# Substitutions in a nanobody against an Ascovirus endonuclease

The target is the 13 kDa GIY-YIG-like endonuclease from Ascovirus.

Target sequence: MADKNGWKLYMIQMVNGNIYTGASKDVERRFKMHCSGRGAKCLRGAQGLRLIWTSDETFTKSEALSLEYRLKRACDHHAKLIVSYCRPKDVRAFLSMTRKERSEMLKMKAAE

Starting nanobody, numbered sequentially along the chain: EVQLVESGGGLVQAGGSLRLSCVASGIDSGLLAMAWYRQPPGNERDWVATIDILGTGYADSVKGRFTVSRDNAKNTLYLQMNSLEPEDTATYYCWDGTNKIWGQGTLVTVSS

The predicted pose of the binder on its target:
């Protein structure tokens, strides 16, 4: 039986530090497409792509695409760095945090 | 408010070295995304190097010769430039990617 909760969120960092957010049922395959220039337009021609985060949670396709949209629209660069560094287990909870709450999460993680 | 002040520029012969500094004031976090850019005379600003909590990145033209680093206790970003070439002549700028603030720049001139 197909697992409807097989979708994951991920982030790719370019060599200059810029971060791309995506969603996929097969993150490794999607990353290879990005590296070969067959993926997202903004990543074409970019070198040194790094897969910096894949969510621990799995989602349905509908949930993943909705969360991807929210991550792209609601998170600035600082928030995306925090996601990739802290690796929050609950993406929805992270999206509901204030900037102050996210900064405190980062401080706690950095102190480990 | 955040301010960035670069220093360490000057005149150096080809093959020489310089270390640039960028002192940040008014920041509240040591986990900023910081970068060096350079603007050669009569040209656009080009990305040189980036440092953030996930690591570092370098433009191909400087890889192996330049090293970006930071001292969080001093809120200072560094660029160690070795094996300098006349093509490295430019005004070097510090960039805070979190607050989107530029420094004023420090001029580096490499003579042959």
């Amino acid at each position: 039986m197909a697992d409807k909760n097989g979708w994951k969120l991920y982030m790719i960092q370019m060599v200059n530090g810029n971060i791309y957010t995506g969603a996929s049922k097969d993150v490794e395959r999607r990353f290879k497409m990005h590296c070969s220039g067959r993926g997202a337009k903004c990543l074409r021609g970019a070198q040194g792509l790094r897969l910096i985060w894949t969510s621990d949670e799995t989602f349905t396709k509908s949930e993943a695409l909705s969360l991807e949209y929210r991550l792209k629209r609601a998170c600035d660069h600082h928030a995306k760095l925090i996601v990739s560094y802290c690796r929050p287990k609950d993406v929805r909870a992270f999206l509901s945090m204030t900037r102050k709450e996210r900064s405190e999460m980062l401080k706690m993680k950095a102190a480990e | 408010e955040v301010q960035l002040v670069e220093s360490g520029g000057g005149l150096v012969q080809a093959g020489g070295s310089l270390r640039l500094s960028c002192v940040a004031s008014g920041i509240d976090s040591g986990l900023l995304a910081m970068a060096w850019y350079r603007q050669p005379p009569g040209n656009e600003r080009d990305w040189v190097a980036t440092i953030d909590i996930l690591g570092t990145g370098y433009a191909d033209s400087v890889k192996g010769r330049f090293t970006v680093s930071r001292d969080n206790a001093k809120n200072t970003l560094y660029l160690q430039m070795n094996s300098l070439e006349p093509e490295d002549t430019a005004t070097y700028y510090c960039w805070d990617g979190t607050n989107k603030i530029w420094g004023q720049g420090t001029l580096v001139t490499v003579s042959s």

All structures and binding effects described here are computed, so however reasonable they seem, they remain predictions without measurements behind them.

1. What does G57P, a proline in the binder's CDR2 loop, do to the starting design? Result: The variant ranks far lower. The binder's Gly57 only grazes the target's Val15, and with proline there the complex has no reliable predicted arrangement. Glycine takes little room and allows backbone angles that proline cannot adopt, so the loop may need its small size or its flexibility. The starting design is kept.

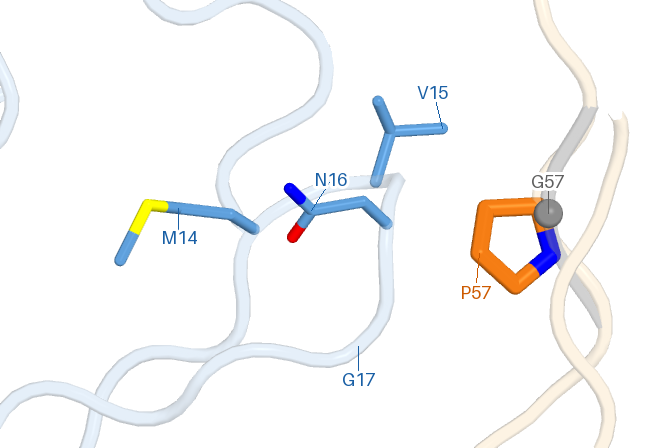
G57P overlaid on the earlier design's pose near the target's Val15, Asn16 and Gly17, with the old side chain gray, the new one orange and target residues blue. The close-ups each come from a single predicted structure, whose polar contacts are dashed; the description keeps to bonds found in a majority of the models.

2. How does the design respond to D52S, which puts a small, neutral side chain in CDR2? Result: The substitution is predicted to impair binding severely and is dropped. In the starting design, the binder's Asp52 hydrogen-bonds to the target's Gln13 and rests against its Leu81. The serine variant cannot be placed on the target with confidence. Serine can also form hydrogen bonds, but it may lack the reach and geometry of the aspartate carboxylate.

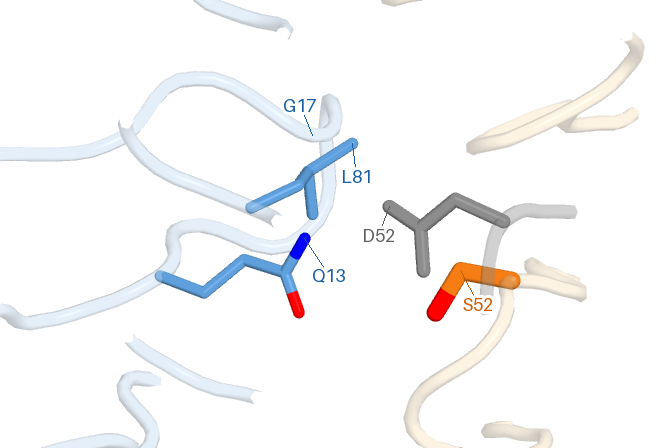
D52S, shown with the target's Gln13, Gly17 and Leu81.

3. What happens when T50G removes a side chain from CDR2? Result: This variant underperforms the starting design in silico by a wide margin. The binder's Thr50 lies against the target's Asn16 and hydrogen-bonds to its backbone, whereas the glycine variant has no dependable binding position. Glycine probably leaves a gap beside this target loop and may also loosen the binder's own backbone. Thr50 stays.

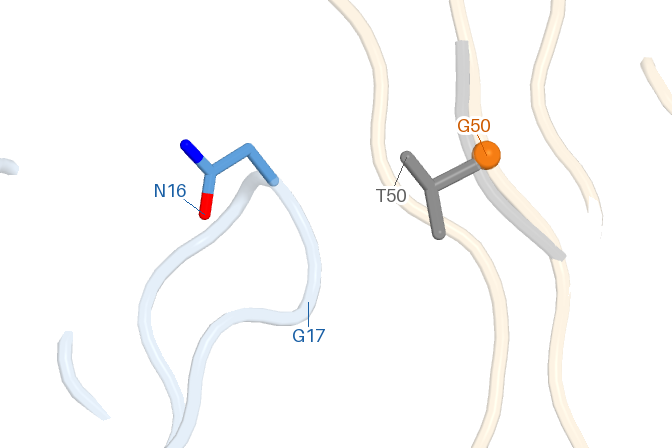
T50G overlaid on the earlier design's pose, beside the target's Asn16 and Gly17.

4. How does T50N, with a polar amide at the same position, compare with the starting design? Result: It ranks far lower and is set aside. The fit of the binder's Thr50 against the target's Asn16 gives way to an uncertain placement of the whole nanobody. Asparagine can donate and accept hydrogen bonds, so polarity alone appears insufficient. The compact shape of threonine, which branches close to the backbone, may be what suits this spot.

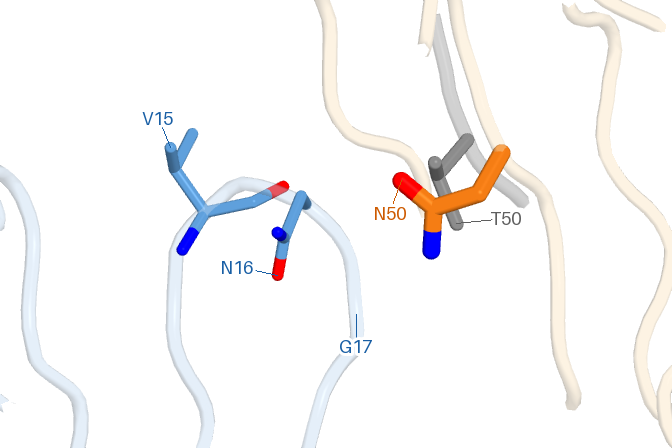
T50N next to the target's Val15, Asn16 and Gly17.

5. What is the effect of A33I, a larger hydrophobic residue in CDR1? Result: The modelled interaction gets much weaker, so the starting design stands. The binder's Ala33 makes only glancing contact with the target's helical residues His77 and Leu81, and the isoleucine variant yields no trustworthy model of the complex. Light contact need not mean spare room, and a branched side chain here may crowd the target helix or the neighboring binder loops.

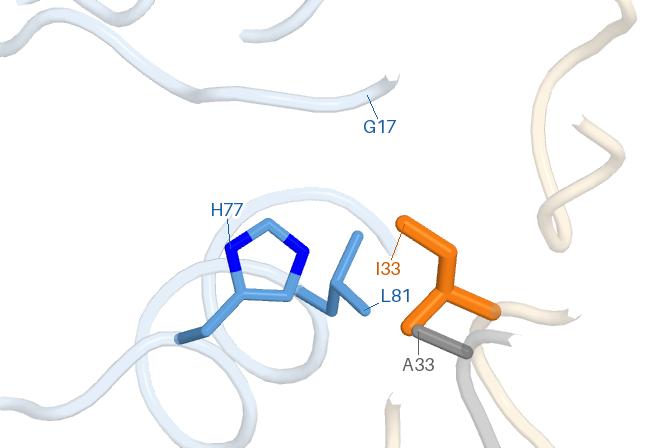
A33I with the target's Gly17, His77 and Leu81.

6. What comes of G57Y, which adds an aromatic ring to CDR2? Result: A large loss of binding is predicted relative to the starting design. The binder's Gly57 just brushes the target's Val15, and with tyrosine no convincing pose emerges. Since proline and tyrosine differ so much yet fare alike, the likely cause is the loss of glycine's smallness or backbone freedom. Gly57 is retained.

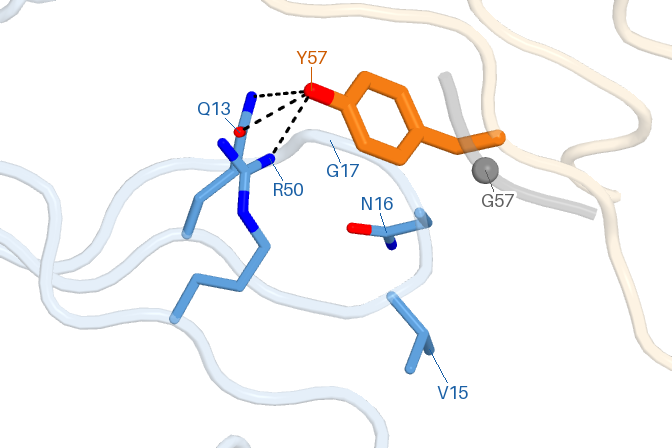
G57Y among the target's Gln13, Val15, Asn16, Gly17 and Arg50.

7. How does L31D, which exchanges a hydrophobic CDR1 residue for an acidic one, affect the design? Result: The variant outperforms the starting design in silico. The binder's Leu31 has no consistent contact with the target. Asp31 hydrogen-bonds to the target's His78 through both backbone and side chain, and sits against that histidine and the target's Leu106. In CDR3, the binder's Thr98 also gains a hydrogen bond to the His78 backbone. The gain may reflect both loops settling around His78, which does not establish a need for aspartate itself. L31D is carried forward in the best design so far.

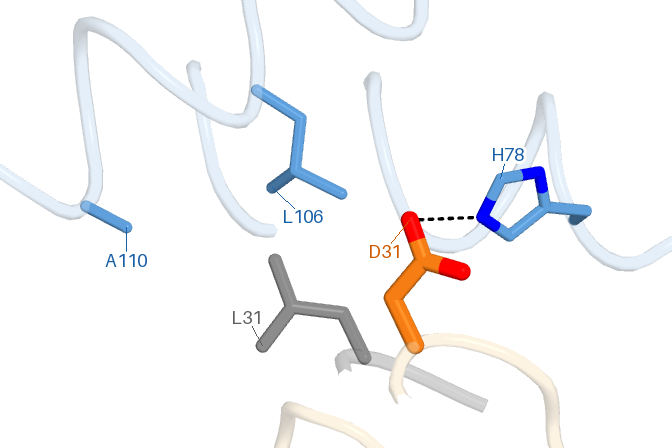
L31D beside the target's His78, Leu106 and Ala110.

8. With Asp31 in place, what does A33P do in the same loop? Result: It ranks far below the best design so far and is not kept. The binder's Ala33 lightly touches the target's His77 and Leu81, while the proline variant has no well-defined position on the target. Proline restricts the backbone and removes its amide hydrogen, which could distort the end of CDR1. Together with A33I, this suggests a preference for a small residue with an ordinary backbone.

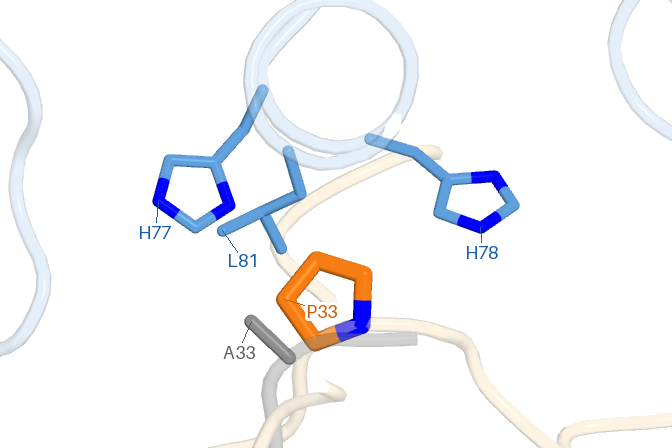
A33P near the target's His77, His78 and Leu81.

9. What follows when G97K introduces a long, positively charged side chain into CDR3? Result: The modelled interaction gets stronger. The binder's Gly97 scarcely reaches the target's His77, but Lys97 lies against that histidine and hydrogen-bonds to the target's Asn18. Lysine plausibly suits the site because its hydrocarbon stem offers a packing surface while its amino group can reach a polar partner. G97K joins L31D in the best design so far.

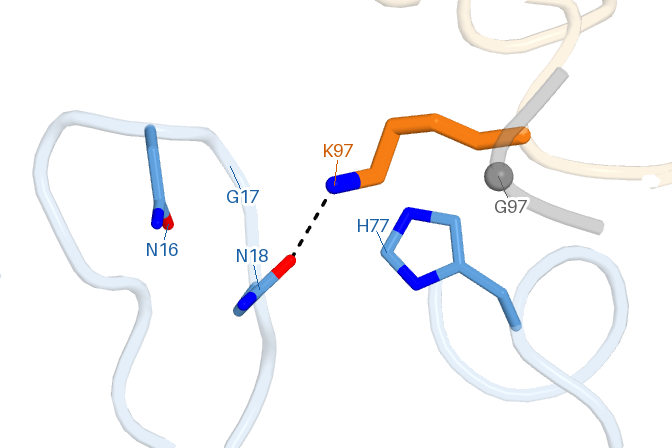
G97K with the target's Asn16, Gly17, Asn18 and His77.

10. How does S29I, a change from small and polar to branched and hydrophobic in CDR1, fare? Result: This substitution is predicted to improve binding. Neither Ser29 nor Ile29 of the binder keeps a steady contact with the target, so the contacts do not explain the gain. An indirect effect on the shape of CDR1 is possible but unproven. The best design so far now carries S29I, L31D and G97K.

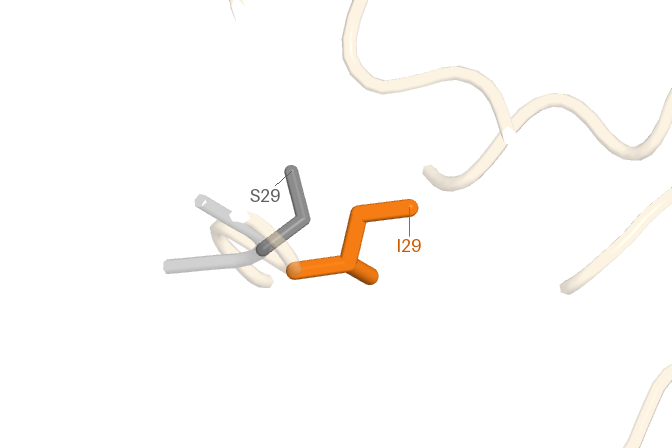
S29I, with no target residue close enough to be drawn.

11. What does D52W, a bulky aromatic residue in CDR2, do to this design? Result: The variant underperforms heavily in silico, and Asp52 stays. The binder's aspartate hydrogen-bonds to the target's Gln13 and touches its Leu81, whereas the tryptophan variant cannot be positioned reliably. Tryptophan could in principle pack against leucine, but it is probably too large here. With serine also disfavored, the site seems to call for aspartate's particular size and hydrogen-bonding ability.

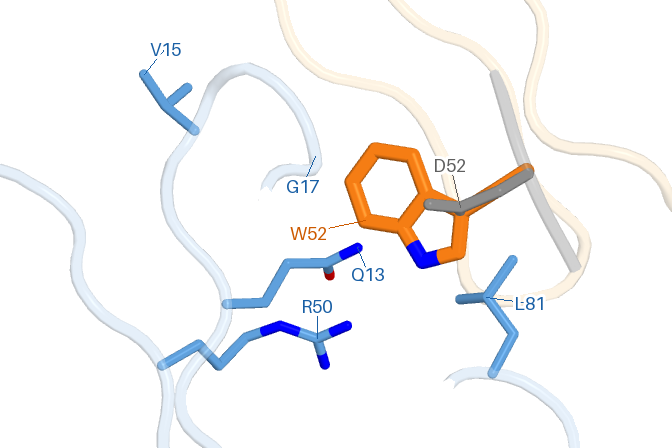
D52W overlaid on the earlier design's pose, with the target's Gln13, Val15, Gly17, Arg50 and Leu81.

12. What happens when T50V replaces threonine's hydroxyl with a methyl group in CDR2? Result: It ranks about level with the best design so far. The binder's Val50 loses the hydrogen bond to the backbone of the target's Asn16, but still nestles against that residue and also meets the target's Gly17. Valine shares threonine's branched shape, which glycine and asparagine lack, so shape appears to matter more here than the hydrogen bond. With no clear gain, Thr50 is kept.

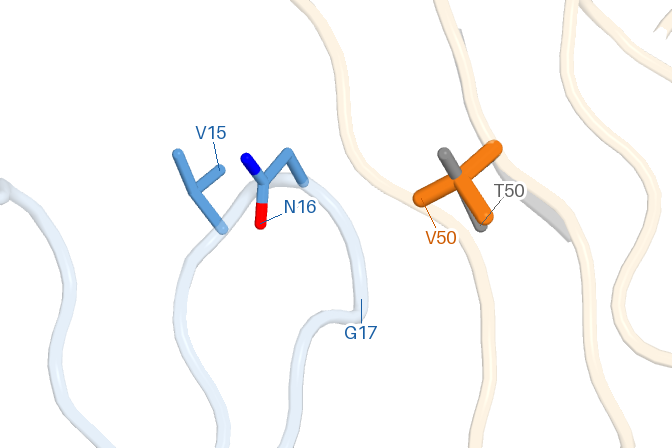
T50V beside the target's Val15, Asn16 and Gly17.

13. What is the effect of D31L, which restores the original CDR1 leucine now that Ile29 and Lys97 are present? Result: Predicted binding is essentially unchanged. The binder's Leu31 gives up the hydrogen bonds to the target's His78 and lies along the target's Leu106, Lys107 and Ala110. Elsewhere, the binder's Leu32, Ile53 and Thr98 lose contact with the target's His78, Leu106 and Asp76, respectively. The new nonpolar packing may offset these losses. Leucine has no such steady contacts in the starting design, which suggests that a residue's value depends on the surrounding sequence. Asp31 remains.

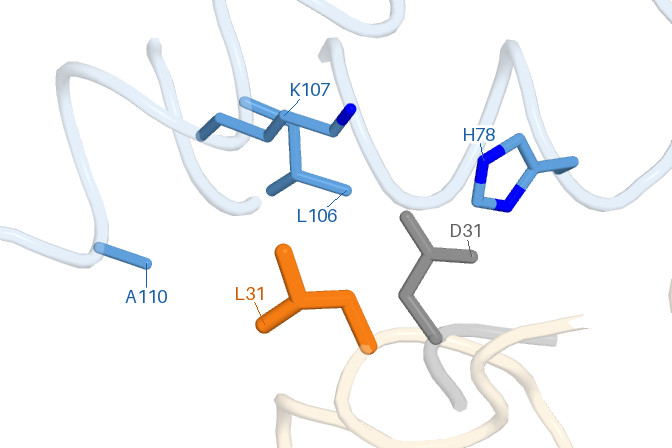
D31L with the target's His78, Leu106, Lys107 and Ala110.

14. How does T98V, a hydroxyl-to-methyl exchange in CDR3, turn out? Result: The modelled interaction gets weaker, and Thr98 is retained. The binder's threonine touches the target's Asp76 and His78 and hydrogen-bonds to the His78 backbone. Valine keeps only the packing against His78, and the backbone of the binder's Asp31 also loses its hydrogen bond to that histidine. Because the two side chains are so similar in shape, the hydroxyl is probably what counts. The same exchange is tolerated at binder position 50, so hydrogen bonds do not seem equally valuable everywhere.

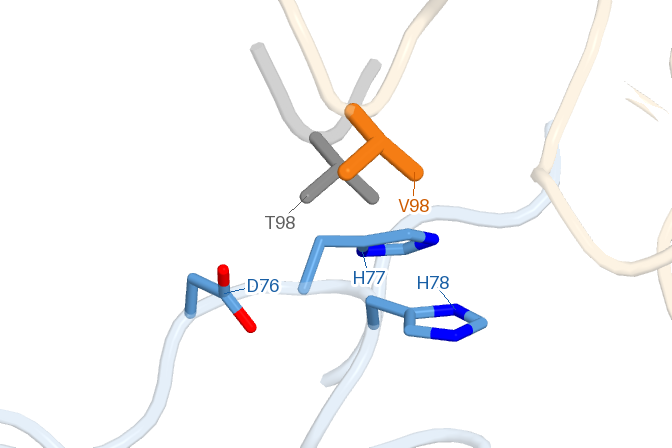
T98V next to the target's Asp76, His77 and His78.

15. What does N99E, which adds a negative charge to CDR3, change? Result: The variant performs about the same in silico as the best design so far. The binder's Asn99 makes only marginal contact with the target's Arg99, and Glu99 forms a salt bridge with that arginine. The attraction may be cancelled by the cost of drawing charged groups away from water and ordering two flexible side chains. The substitution is not adopted.

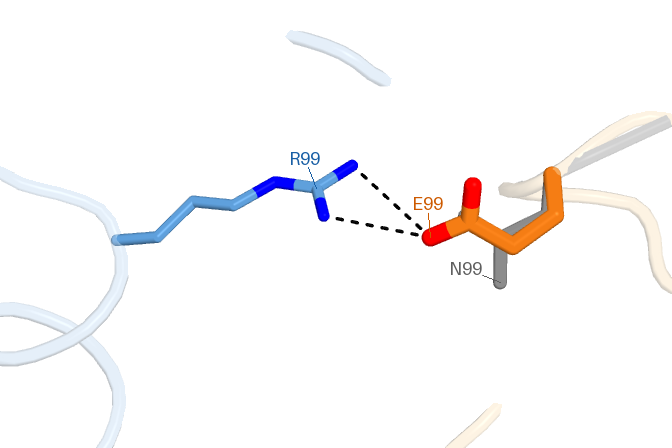
The binder's N99E substitution, shown with the target's Arg99.

16. How does D31N, which swaps the CDR1 aspartate for its neutral amide, compare? Result: The ranking hardly moves, and Asp31 is kept. The binder's Asn31 still rests against the target's Leu106 but makes neither the backbone nor the side-chain hydrogen bond to the target's His78. As with D31L, this suggests that the charge and those bonds are dispensable in this sequence background. Contact with Leu106 is what aspartate, leucine and asparagine have in common here.

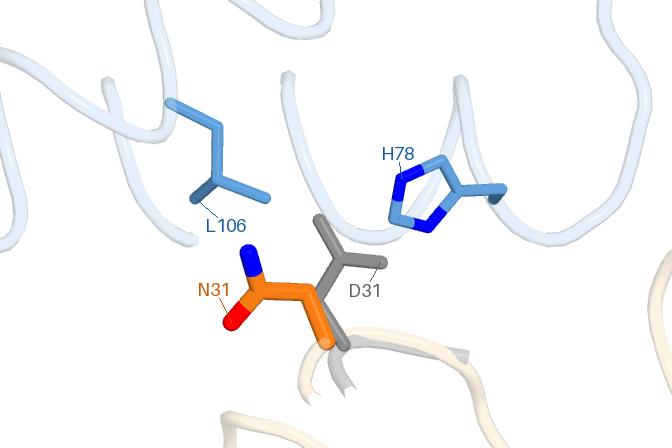
D31N beside the target's His78 and Leu106.

The best design overall is variant 10, which combines S29I, L31D and G97K. It ranks far higher than the starting design, and its interface is predicted with confidence.

Final sequence: EVQLVESGGGLVQAGGSLRLSCVASGIDIGDLAMAWYRQPPGNERDWVATIDILGTGYADSVKGRFTVSRDNAKNTLYLQMNSLEPEDTATYYCWDKTNKIWGQGTLVTVSS

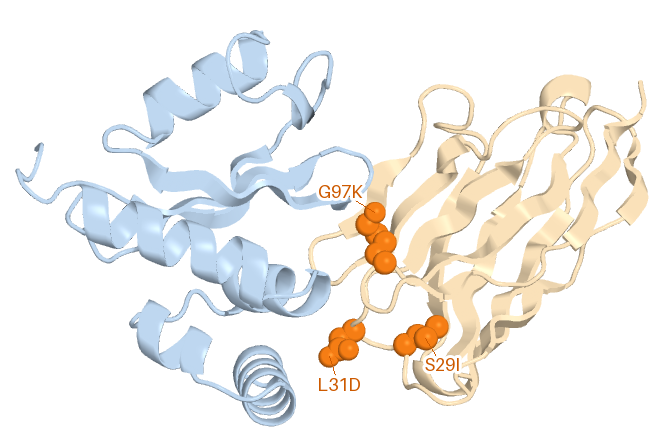
The whole final complex, with the target pale blue, the binder pale orange and the side chains that differ from the start as orange spheres.

Against this target, the predictions favor a binder that engages both the stretch from Gln13 to Asn18 and the helix bearing His77, His78, Leu81 and Tyr85. In the binder's CDR3, they favor a long side chain with a polar tip, Lys97, spanning the target's Gly17, Asn18 and His77. They also favor the hydroxyl of the binder's Thr98 for bonding to the target's His78 backbone. In CDR2, they prefer Asp52 facing the target's Gln13, and a compact branched residue, threonine or valine, at position 50 against the target's Asn16.

Hydrophobic binder residues supply further packing in the model, though none of the following is tested by substitution. Framework residue Trp47 meets the target's Val15 and Asn16, Ile53 and Leu54 cover the target's Leu81 and Tyr85, and Leu32 touches the target's His78. Binder position 31 accepts aspartate, asparagine or leucine once Ile29 and Lys97 are present, and Ile29 is favored for reasons the contacts do not reveal.

The predictions argue against proline or bulky residues at the binder's Ala33 and Gly57, even though both make little contact. They also disfavor serine or tryptophan at binder position 52, glycine or asparagine at 50 and valine at 98, and they give no clear reward for a salt bridge to the target's Arg99.